Biochemist: The target is an acylphosphatase from Plasmodium, or possibly one domain of it. Its sequence is: MHIRPYISSFLLFPQTKLWSNNNFLKGFCNSSKMIYSFDFEVFGKVQGVFFRKYTKLEADKLNIRGYVQNTDRNTVVVRAESNNKESLEQFKNFLTRIGSPSSRIDKCVVTNSQIVDTYSSNDFFIKR

The binder is an antibody Fv that starts as: VH: EVQLVQSGAEVKKPGSSVKVSCKASGGSFSMPEFSWVRQAPGQGLEWMGAIIPYFDYQNYAQKFQGRVTITADESTSTAYMELSSLRSEDTAVYYCARSNYIGSGLAYWGQGTLVTVSS VL: NFMLTQPHSVSESPGKTVTISCTRSSGSDDDFYVQWYQQRPGSAPTTVIYENNKRPSGVPDRFSGSIDSSSNSASLTISGLKTEDEADYYCQSYDDTLWAYVFGGGTKLTVL

This is the structural model for those sequences.
Amino acid sequence: MHIRPYISSFLLFPQTKLWSNNNFLKGFCNSSKMIYSFDFEVFGKVQGVFFRKYTKLEADKLNIRGYVQNTDRNTVVVRAESNNKESLEQFKNFLTRIGSPSSRIDKCVVTNSQIVDTYSSNDFFIKR
Amino acid sequence: EVQLVQSGAEVKKPGSSVKVSCKASGGSFSMPEFSWVRQAPGQGLEWMGAIIPYFDYQNYAQKFQGRVTITADESTSTAYMELSSLRSEDTAVYYCARSNYIGSGLAYWGQGTLVTVSS
Amino acid sequence: NFMLTQPHSVSESPGKTVTISCTRSSGSDDDFYVQWYQQRPGSAPTTVIYENNKRPSGVPDRFSGSIDSSSNSASLTISGLKTEDEADYYCQSYDDTLWAYVFGGGTKLTVL
Repeated sequence: MHIRPYISSFLLFPQTKLWSNNNFLKGFCNSSKMIYSFDFEVFGKVQGVFFRKYTKLEADKLNIRGYVQNTDRNTVVVRAESNNKESLEQFKNFLTRIGSPSSRIDKCVVTNSQIVDTYSSNDFFIKR
Repeated sequence: EVQLVQSGAEVKKPGSSVKVSCKASGGSFSMPEFSWVRQAPGQGLEWMGAIIPYFDYQNYAQKFQGRVTITADESTSTAYMELSSLRSEDTAVYYCARSNYIGSGLAYWGQGTLVTVSS
Repeated sequence: NFMLTQPHSVSESPGKTVTISCTRSSGSDDDFYVQWYQQRPGSAPTTVIYENNKRPSGVPDRFSGSIDSSSNSASLTISGLKTEDEADYYCQSYDDTLWAYVFGGGTKLTVL
């Protein structure tokens, strides 16, 4: 049906590997202004198997913003933005090891990683 | 084998609510999509909405938005449909059905629950 | 945002062949995937065709399905009609924009 069931729901946000050498994670992740942005490319049998739908369902569950899109090279690209590290780790696990029921994930590559001041979108959407 | 067993028939007054249960067995409960489909006497099948328990995902047909609530209890492998503000035209048999994937066919059906709305 | 249209009723004699049509309205770019359900009086629907032309285990091979993408139509064909085939038949597809199931209005098959 419509996207409306989640209009009133809250969104949660990211973590980063930028400072993995210390206890920065505990202190830094409490900042709601710090948004972590990742781009992924997912390889395998990932088109024509509902992968984008299941990716959106997982993102919405985790309150991640961004998009998922089929490429012309039979891969799927994903942007994920959040200030919640735990949510992003779960999302990465979904893209790497779980996927949709009919998919086969051969690999998931992080193609970009950055900290941003604002979200690039208000929700997580399937980009055509 | 997957089986869906629904709660028994109910007689309700206009303005009240009804909550129908659908207990699933013989397969996983969390990842499948469970739909509710109704059929008024002498009429066709009408999709009302669905849930995927793992994602806490619900989607409702526009006609029922605001009156229907679909929920699931993973500990009992039971899906529920609650329809509020009942009218006489809500008299129907209510079915639960299970799809293997979101958007796939309704592979398994419950036996149906007759809900009669009369004064 | 599409509808599925079926004839209200069809009839045919035992031993003959009947075809029930299912036509999708305009406004959808998605591939047309259709399921067919049989519903006998007083019973829940059961699947006779899924994914356009596949039969579940236990469904006789005299039930077949086909699709014509150019005309946005699907057909259920029942050959060698038996009196037990007398039932209501529903086609069903999926609206990928609304993430919603769509049923045809149903066809009453009478075996004379």

Where does it sit?

Structural biologist: On a helix carrying K53, Y54, K56, L57, E58 and K61, and on a loop at P101. Target residues have no prefix, while H: and L: mark the heavy and light chains, numbered sequentially rather than by an antibody scheme. All structures and binding changes here are computed, with nothing measured at the bench. Each design is compared with the parent, meaning the best one so far.

Biochemist: What does H:Y101T do in CDR-H3?

Structural biologist: It is predicted to diminish binding sharply. The tyrosine rests against P101, and with threonine the antibody cannot be placed reliably. Aromatic rings stack well on proline, so a short, branched side chain probably loses that support.

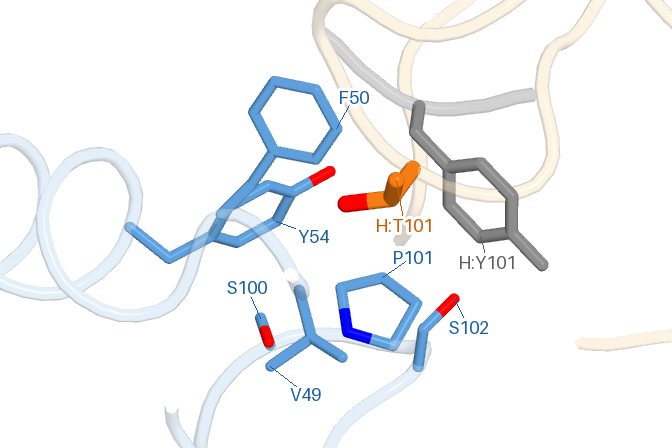
H:Y101T is shown with the old side chain gray, the new one orange, and target residues including F50, Y54 and P101 blue. The close-ups each come from a single predicted structure, whose polar contacts are dashed; only those that persist from model to model count as bonds in the text.

Biochemist: And H:S28T with H:M31F, in CDR-H1?

Structural biologist: The calculation strongly disfavors the pair. H:S28 has no stable contact, whereas H:M31 lies against the target's Y54. A rigid ring may fit poorly where flexible methionine sits, but there is no dependable pose, and neither swap can be singled out.

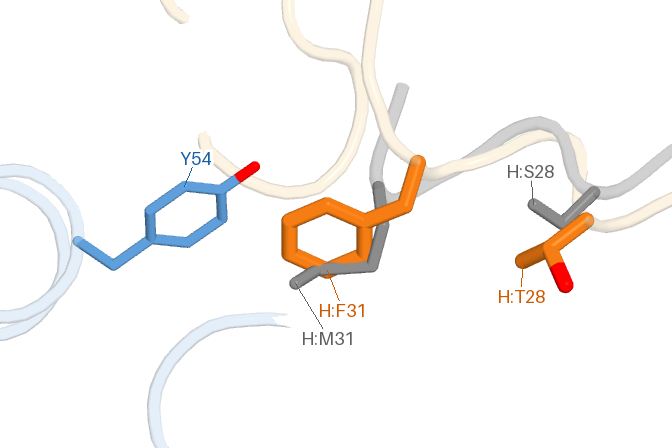
H:M31F and H:S28T are shown with the target's Y54.

Biochemist: What about L:D96G with L:L98F, in CDR-L3?

Structural biologist: Predicted affinity falls steeply. In the parent, L:D96 forms a salt bridge with K53, and L:L98 has no regular partner. Glycine removes the charge and may loosen the loop, though the new pose is uncertain and the phenylalanine could also contribute.

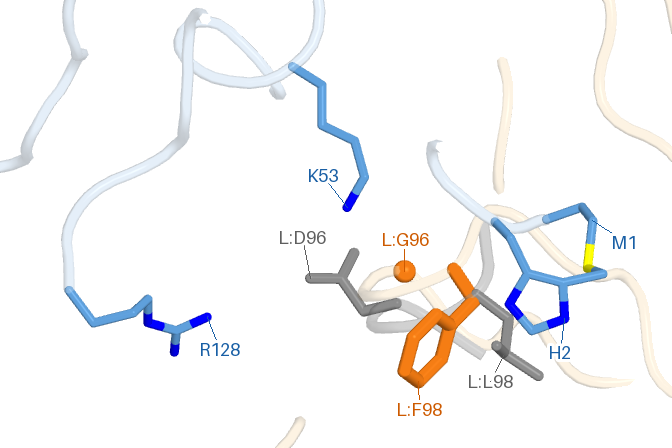
L:D96G and L:L98F are overlaid on the parent's pose, with M1, H2, K53 and R128.

Biochemist: How does H:D56E fare in CDR-H2?

Structural biologist: Predicted binding is essentially unchanged, so the parent stays. Neither acid engages the target consistently, and an extra methylene with the same charge seems to matter little.

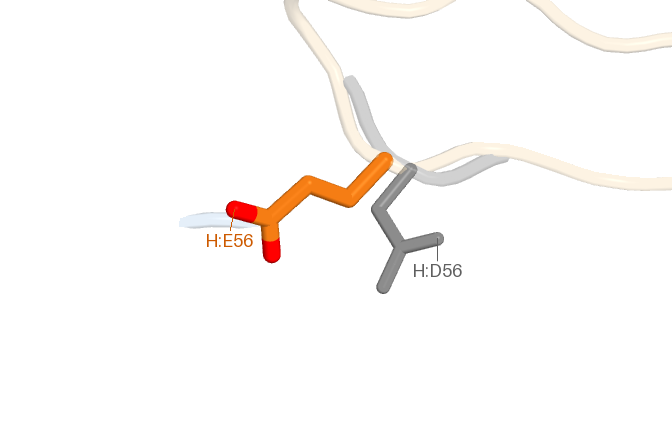
H:D56E is shown with no target residue close enough to draw.

Biochemist: And H:N59F?

Structural biologist: It is expected to hurt. Neither side chain holds a contact, yet the pose shifts: H:F55 meets K61, L:Y94 meets F50, and L:D96 gains a backbone hydrogen bond with K53. Those gains don't explain the decline.

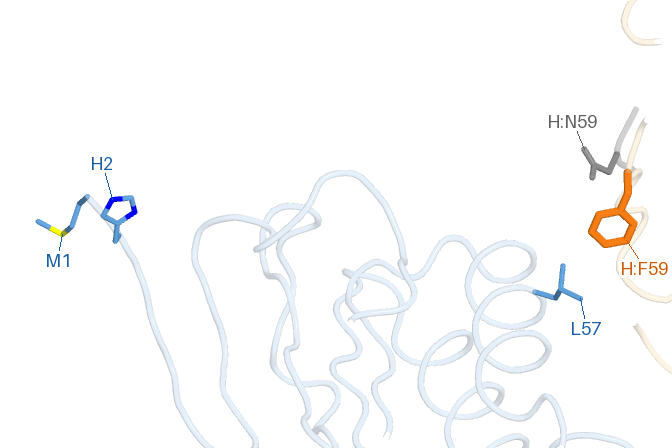
H:N59F is shown with the target's M1, H2 and L57.

Biochemist: What happens with L:W99Q?

Structural biologist: That design is predicted to bind much worse. This CDR-L3 tryptophan spreads across K53, K56 and L57, while glutamine offers only a hydrogen bond to K53. The antibody shifts and H:Y54 gains a hydrogen bond to E58, but these polar links apparently cannot replace a broad ring covering leucine and the lysines' hydrocarbon stems.

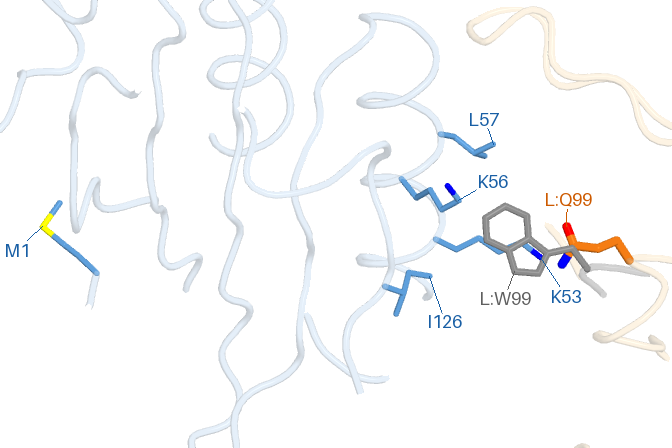
L:W99Q is shown among K53, K56, L57 and I126.

Biochemist: How about H:Y57V together with L:Y94D?

Structural biologist: Predicted affinity falls. In a shifted pose, valine still touches L57, and L:94 goes from grazing K53 to lying against F50. Both swaps remove aromatic surface, and a carboxylate seems a poor partner for phenylalanine, but their effects can't be separated.

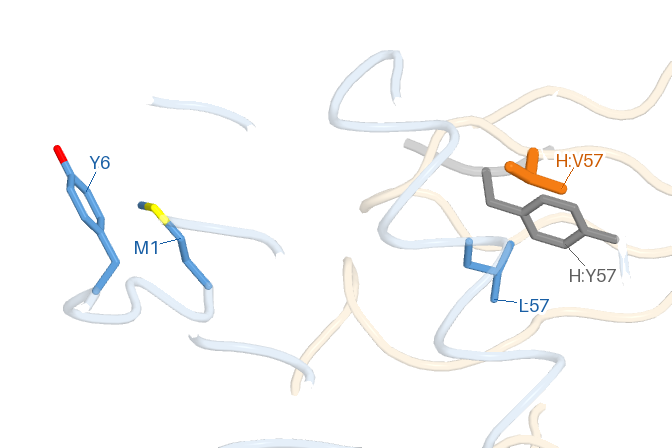
H:Y57V is shown with M1, Y6 and L57.

Biochemist: And H:Y54G with L:L98Y?

Structural biologist: Together they are expected to hurt badly. Glycine preserves the backbone hydrogen bond with K61, and L:98 still has no lasting contact. The pose moves, giving H:M31 a backbone hydrogen bond with the target's Y54 and contact with P101. The contacts offer no clear cause, though glycine might make CDR-H2 too flexible.

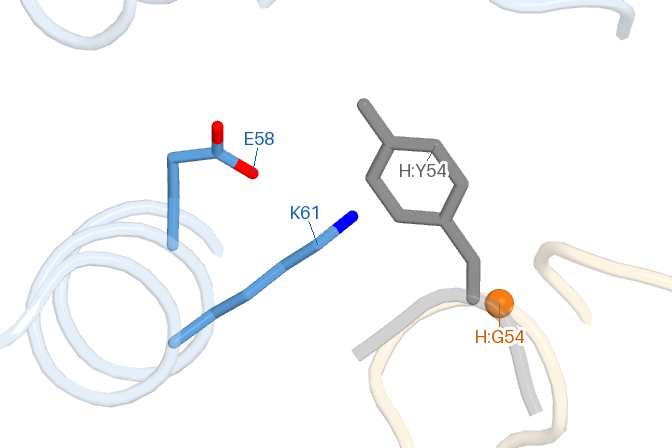
H:Y54G is shown beside E58 and K61.

Biochemist: What comes of H:F55M with L:L98N?

Structural biologist: The calculation heavily disfavors them. H:F55 in the parent nestles against the target's Y54, L57 and E58, and the variant has no trustworthy pose. Methionine may lack the flat face this helix surface suits, although the light-chain swap could share the blame.

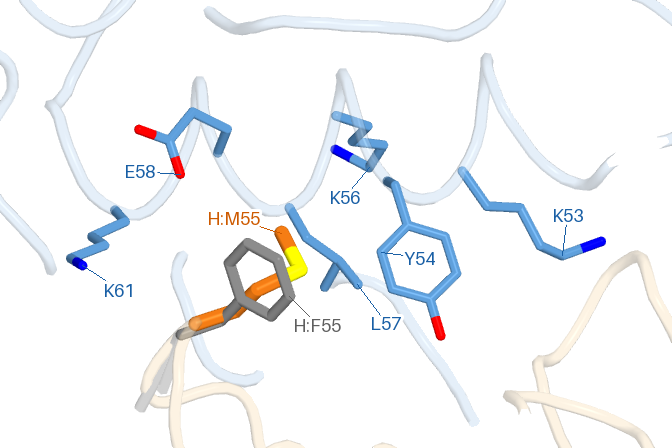
H:F55M is overlaid on the parent's pose, near the target's Y54, L57, E58 and K61.

Biochemist: What does H:N59I do?

Structural biologist: It is predicted to diminish binding greatly, leaving the placement unresolved. The asparagine has no persistent target contact to lose. Since phenylalanine is also disfavored, a small polar residue here may support the antibody's own local structure.

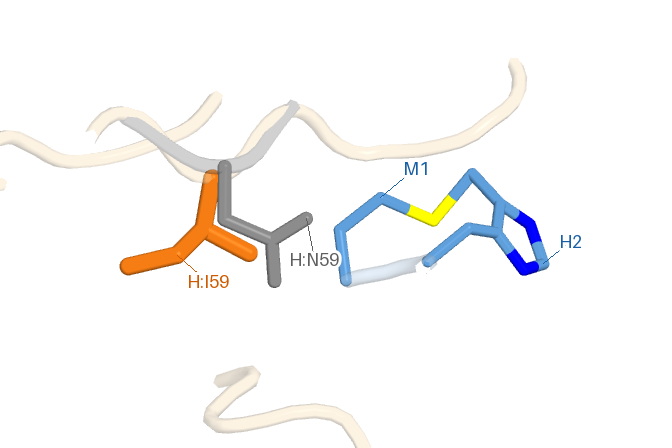
H:N59I is overlaid on the parent's pose, with the target's M1 and H2.

Biochemist: And L:L98Y alone?

Structural biologist: Predicted affinity stays about level, and the swap isn't kept. Neither leucine nor tyrosine settles against the target. That suggests the earlier loss with H:Y54G comes mainly from the glycine.

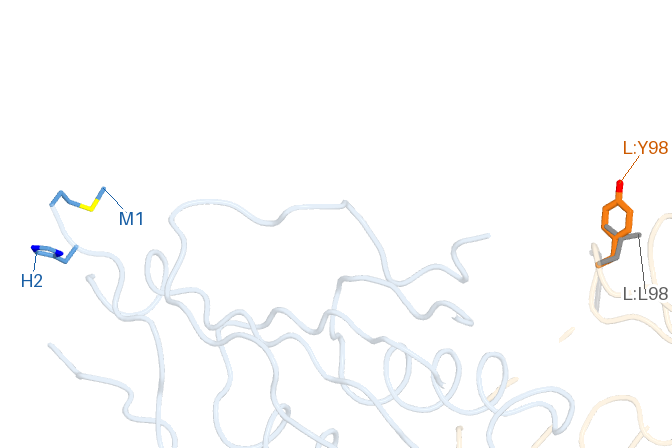
L:L98Y is shown with the target's M1 and H2.

Biochemist: What about H:I102L with L:Y94N?

Structural biologist: The design is predicted to bind worse. H:I102 presses on the target's K53 and Y54, making a backbone hydrogen bond with the latter, whereas leucine merely brushes P101 in a different pose. L:N94 trades the tyrosine's glancing touch on K53 for contact with F50 and a hydrogen bond to the G48 backbone. Losing that grip on the helix may outweigh the gains, but either swap could drive the rearrangement.

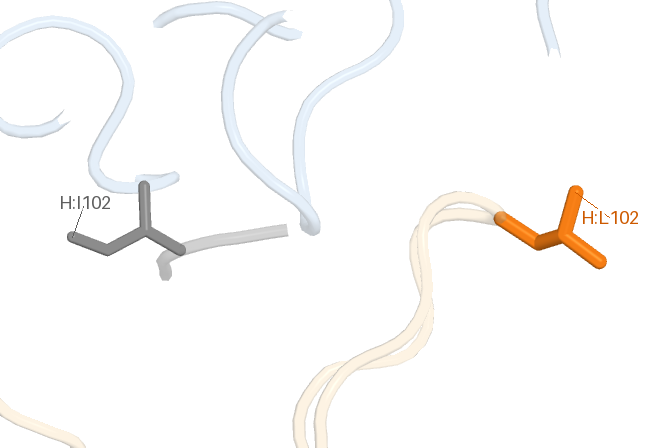
H:I102L is shown with the parent overlaid on the new pose and no target residue close enough to draw.

Biochemist: How does H:M31R fare?

Structural biologist: It is predicted to boost binding, and this design becomes the parent. Methionine's contact with the target's Y54 disappears, and arginine finds no steady partner. Elsewhere, H:F55 reaches K61, while H:I102 and L:Y94 both settle against F50. The benefit therefore looks indirect, perhaps arising from better seating of the other loops.

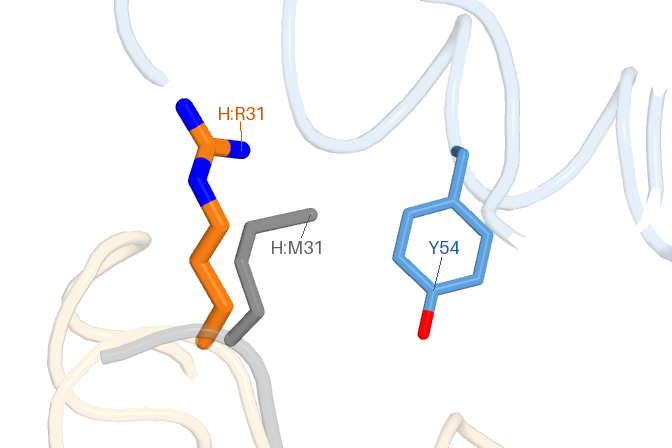
H:M31R is shown with the target's Y54.

Biochemist: What does L:W99Q do in this parent?

Structural biologist: Predicted affinity again falls sharply. Coverage of K53, K56 and L57 gives way to a hydrogen bond with K53. H:I102 gains contact with that lysine, but L:D96 loses its backbone hydrogen bond to it. The same result in both parents argues that the tryptophan's broad surface matters.

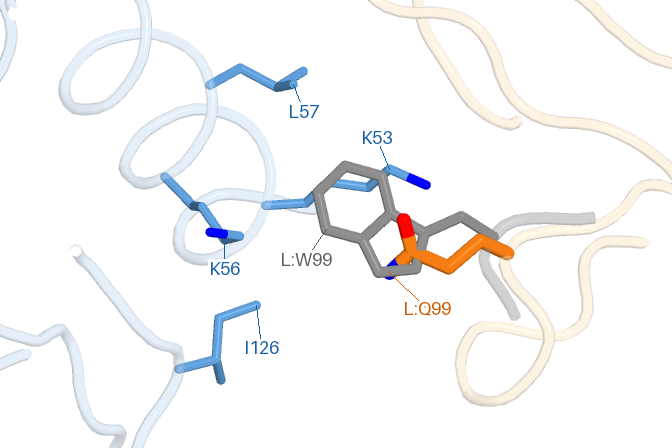
L:W99Q is shown with K53, K56, L57 and I126.

Biochemist: And L:Y94Q?

Structural biologist: The calculation disfavors it. Tyrosine touches both F50 and K53, and glutamine retains only F50. As the pose shifts, H:R31 gains contact with I98 and a backbone hydrogen bond with the target's Y54, and H:E33 pairs with K53. However, H:Y101 leaves the target's F50 and Y54, and H:I102 also leaves F50. The ring may help hold this nonpolar cluster together.

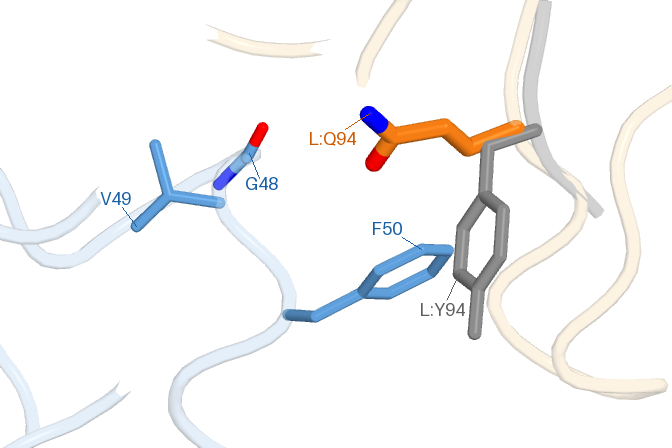
L:Y94Q is shown near G48, V49 and F50, with the parent overlaid on the new pose.

Biochemist: What about H:Y57I?

Structural biologist: It is expected to hurt a great deal. Isoleucine touches L57 just as tyrosine does, but L:W99 loses contact with K56. The earlier design with valine here is also disfavored, so a branched aliphatic side chain may reach L57 without supporting the surrounding interface as the ring does.

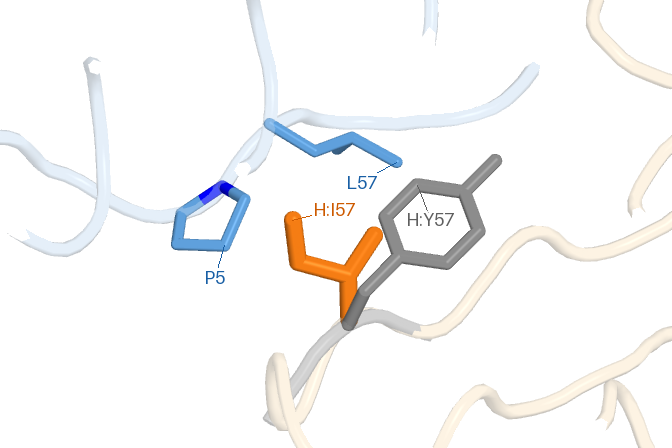
H:Y57I is shown near P5 and L57, with the parent overlaid on the new pose.

Biochemist: And H:N100D with H:S104T, in CDR-H3?

Structural biologist: Predicted affinity rises, and both swaps are kept. Neither original residue has a stable contact, but H:D100 now makes a backbone hydrogen bond with S102, and H:T104 rests on F50, plausibly helped by its added methyl group. In the shifted pose, H:R31 forms a salt bridge with E58, touches I98 and makes a backbone hydrogen bond with the target's Y54. Meanwhile H:Y101 gives up the target's F50, Y54 and P101. Neither swap can take the credit alone.

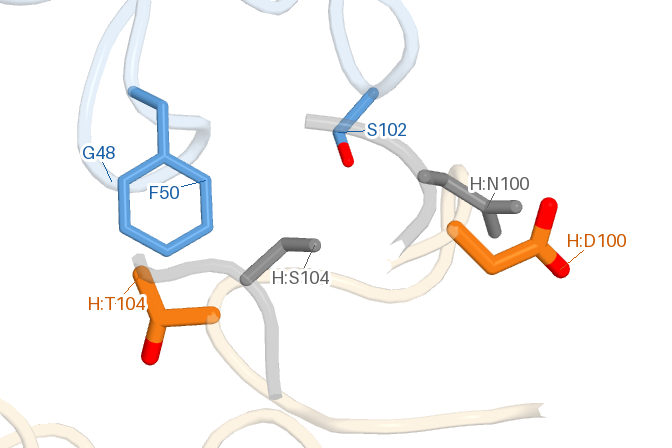
H:N100D and H:S104T are shown near G48, F50 and S102, with the parent overlaid on the new pose.

Biochemist: Which design comes out best overall?

Structural biologist: The one carrying H:M31R, H:N100D and H:S104T. It is predicted to bind far better than the start, with a confidently modelled interface. Its sequence is: VH: EVQLVQSGAEVKKPGSSVKVSCKASGGSFSRPEFSWVRQAPGQGLEWMGAIIPYFDYQNYAQKFQGRVTITADESTSTAYMELSSLRSEDTAVYYCARSDYIGTGLAYWGQGTLVTVSS VL: NFMLTQPHSVSESPGKTVTISCTRSSGSDDDFYVQWYQQRPGSAPTTVIYENNKRPSGVPDRFSGSIDSSSNSASLTISGLKTEDEADYYCQSYDDTLWAYVFGGGTKLTVL

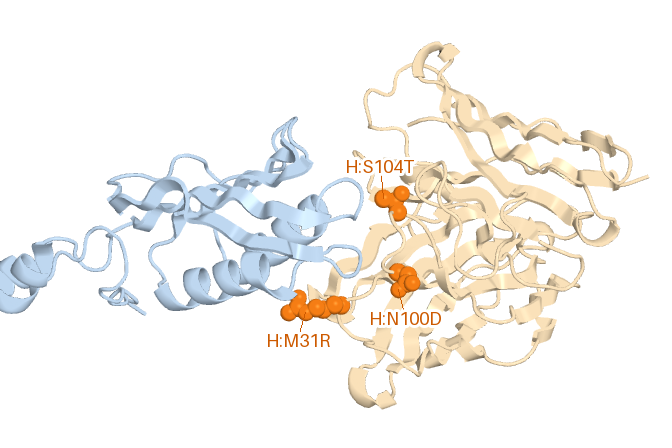
The final complex has the target pale blue, the binder pale orange, and the side chains from H:M31R, H:N100D and H:S104T as orange spheres.

Biochemist: So what does this target want from a binder?

Structural biologist: The predictions favor broad aromatic side chains along its helix, with H:F55, H:Y57 and L:W99 around L57, H:Y54 against K61, and L:Y94 spanning F50 and K53. Single swaps support this most directly at H:57, L:94 and L:99.

Around that core, the favored model matches charges: H:R31 with E58, H:E33 with K53, L:E51 with K45, and L:D96 now with R52. In CDR-H3, it favors aspartate at H:100 together with threonine at H:104, meeting S102 and F50.

The predictions argue against trading the core rings for smaller or polar side chains, placing glycine at H:54, or making H:59 hydrophobic. Threonine at H:101 is also disfavored in the starting design, although the tyrosine's contacts later disappear. Extra contacts alone are a poor guide, since several designs gain them while their predicted affinity falls.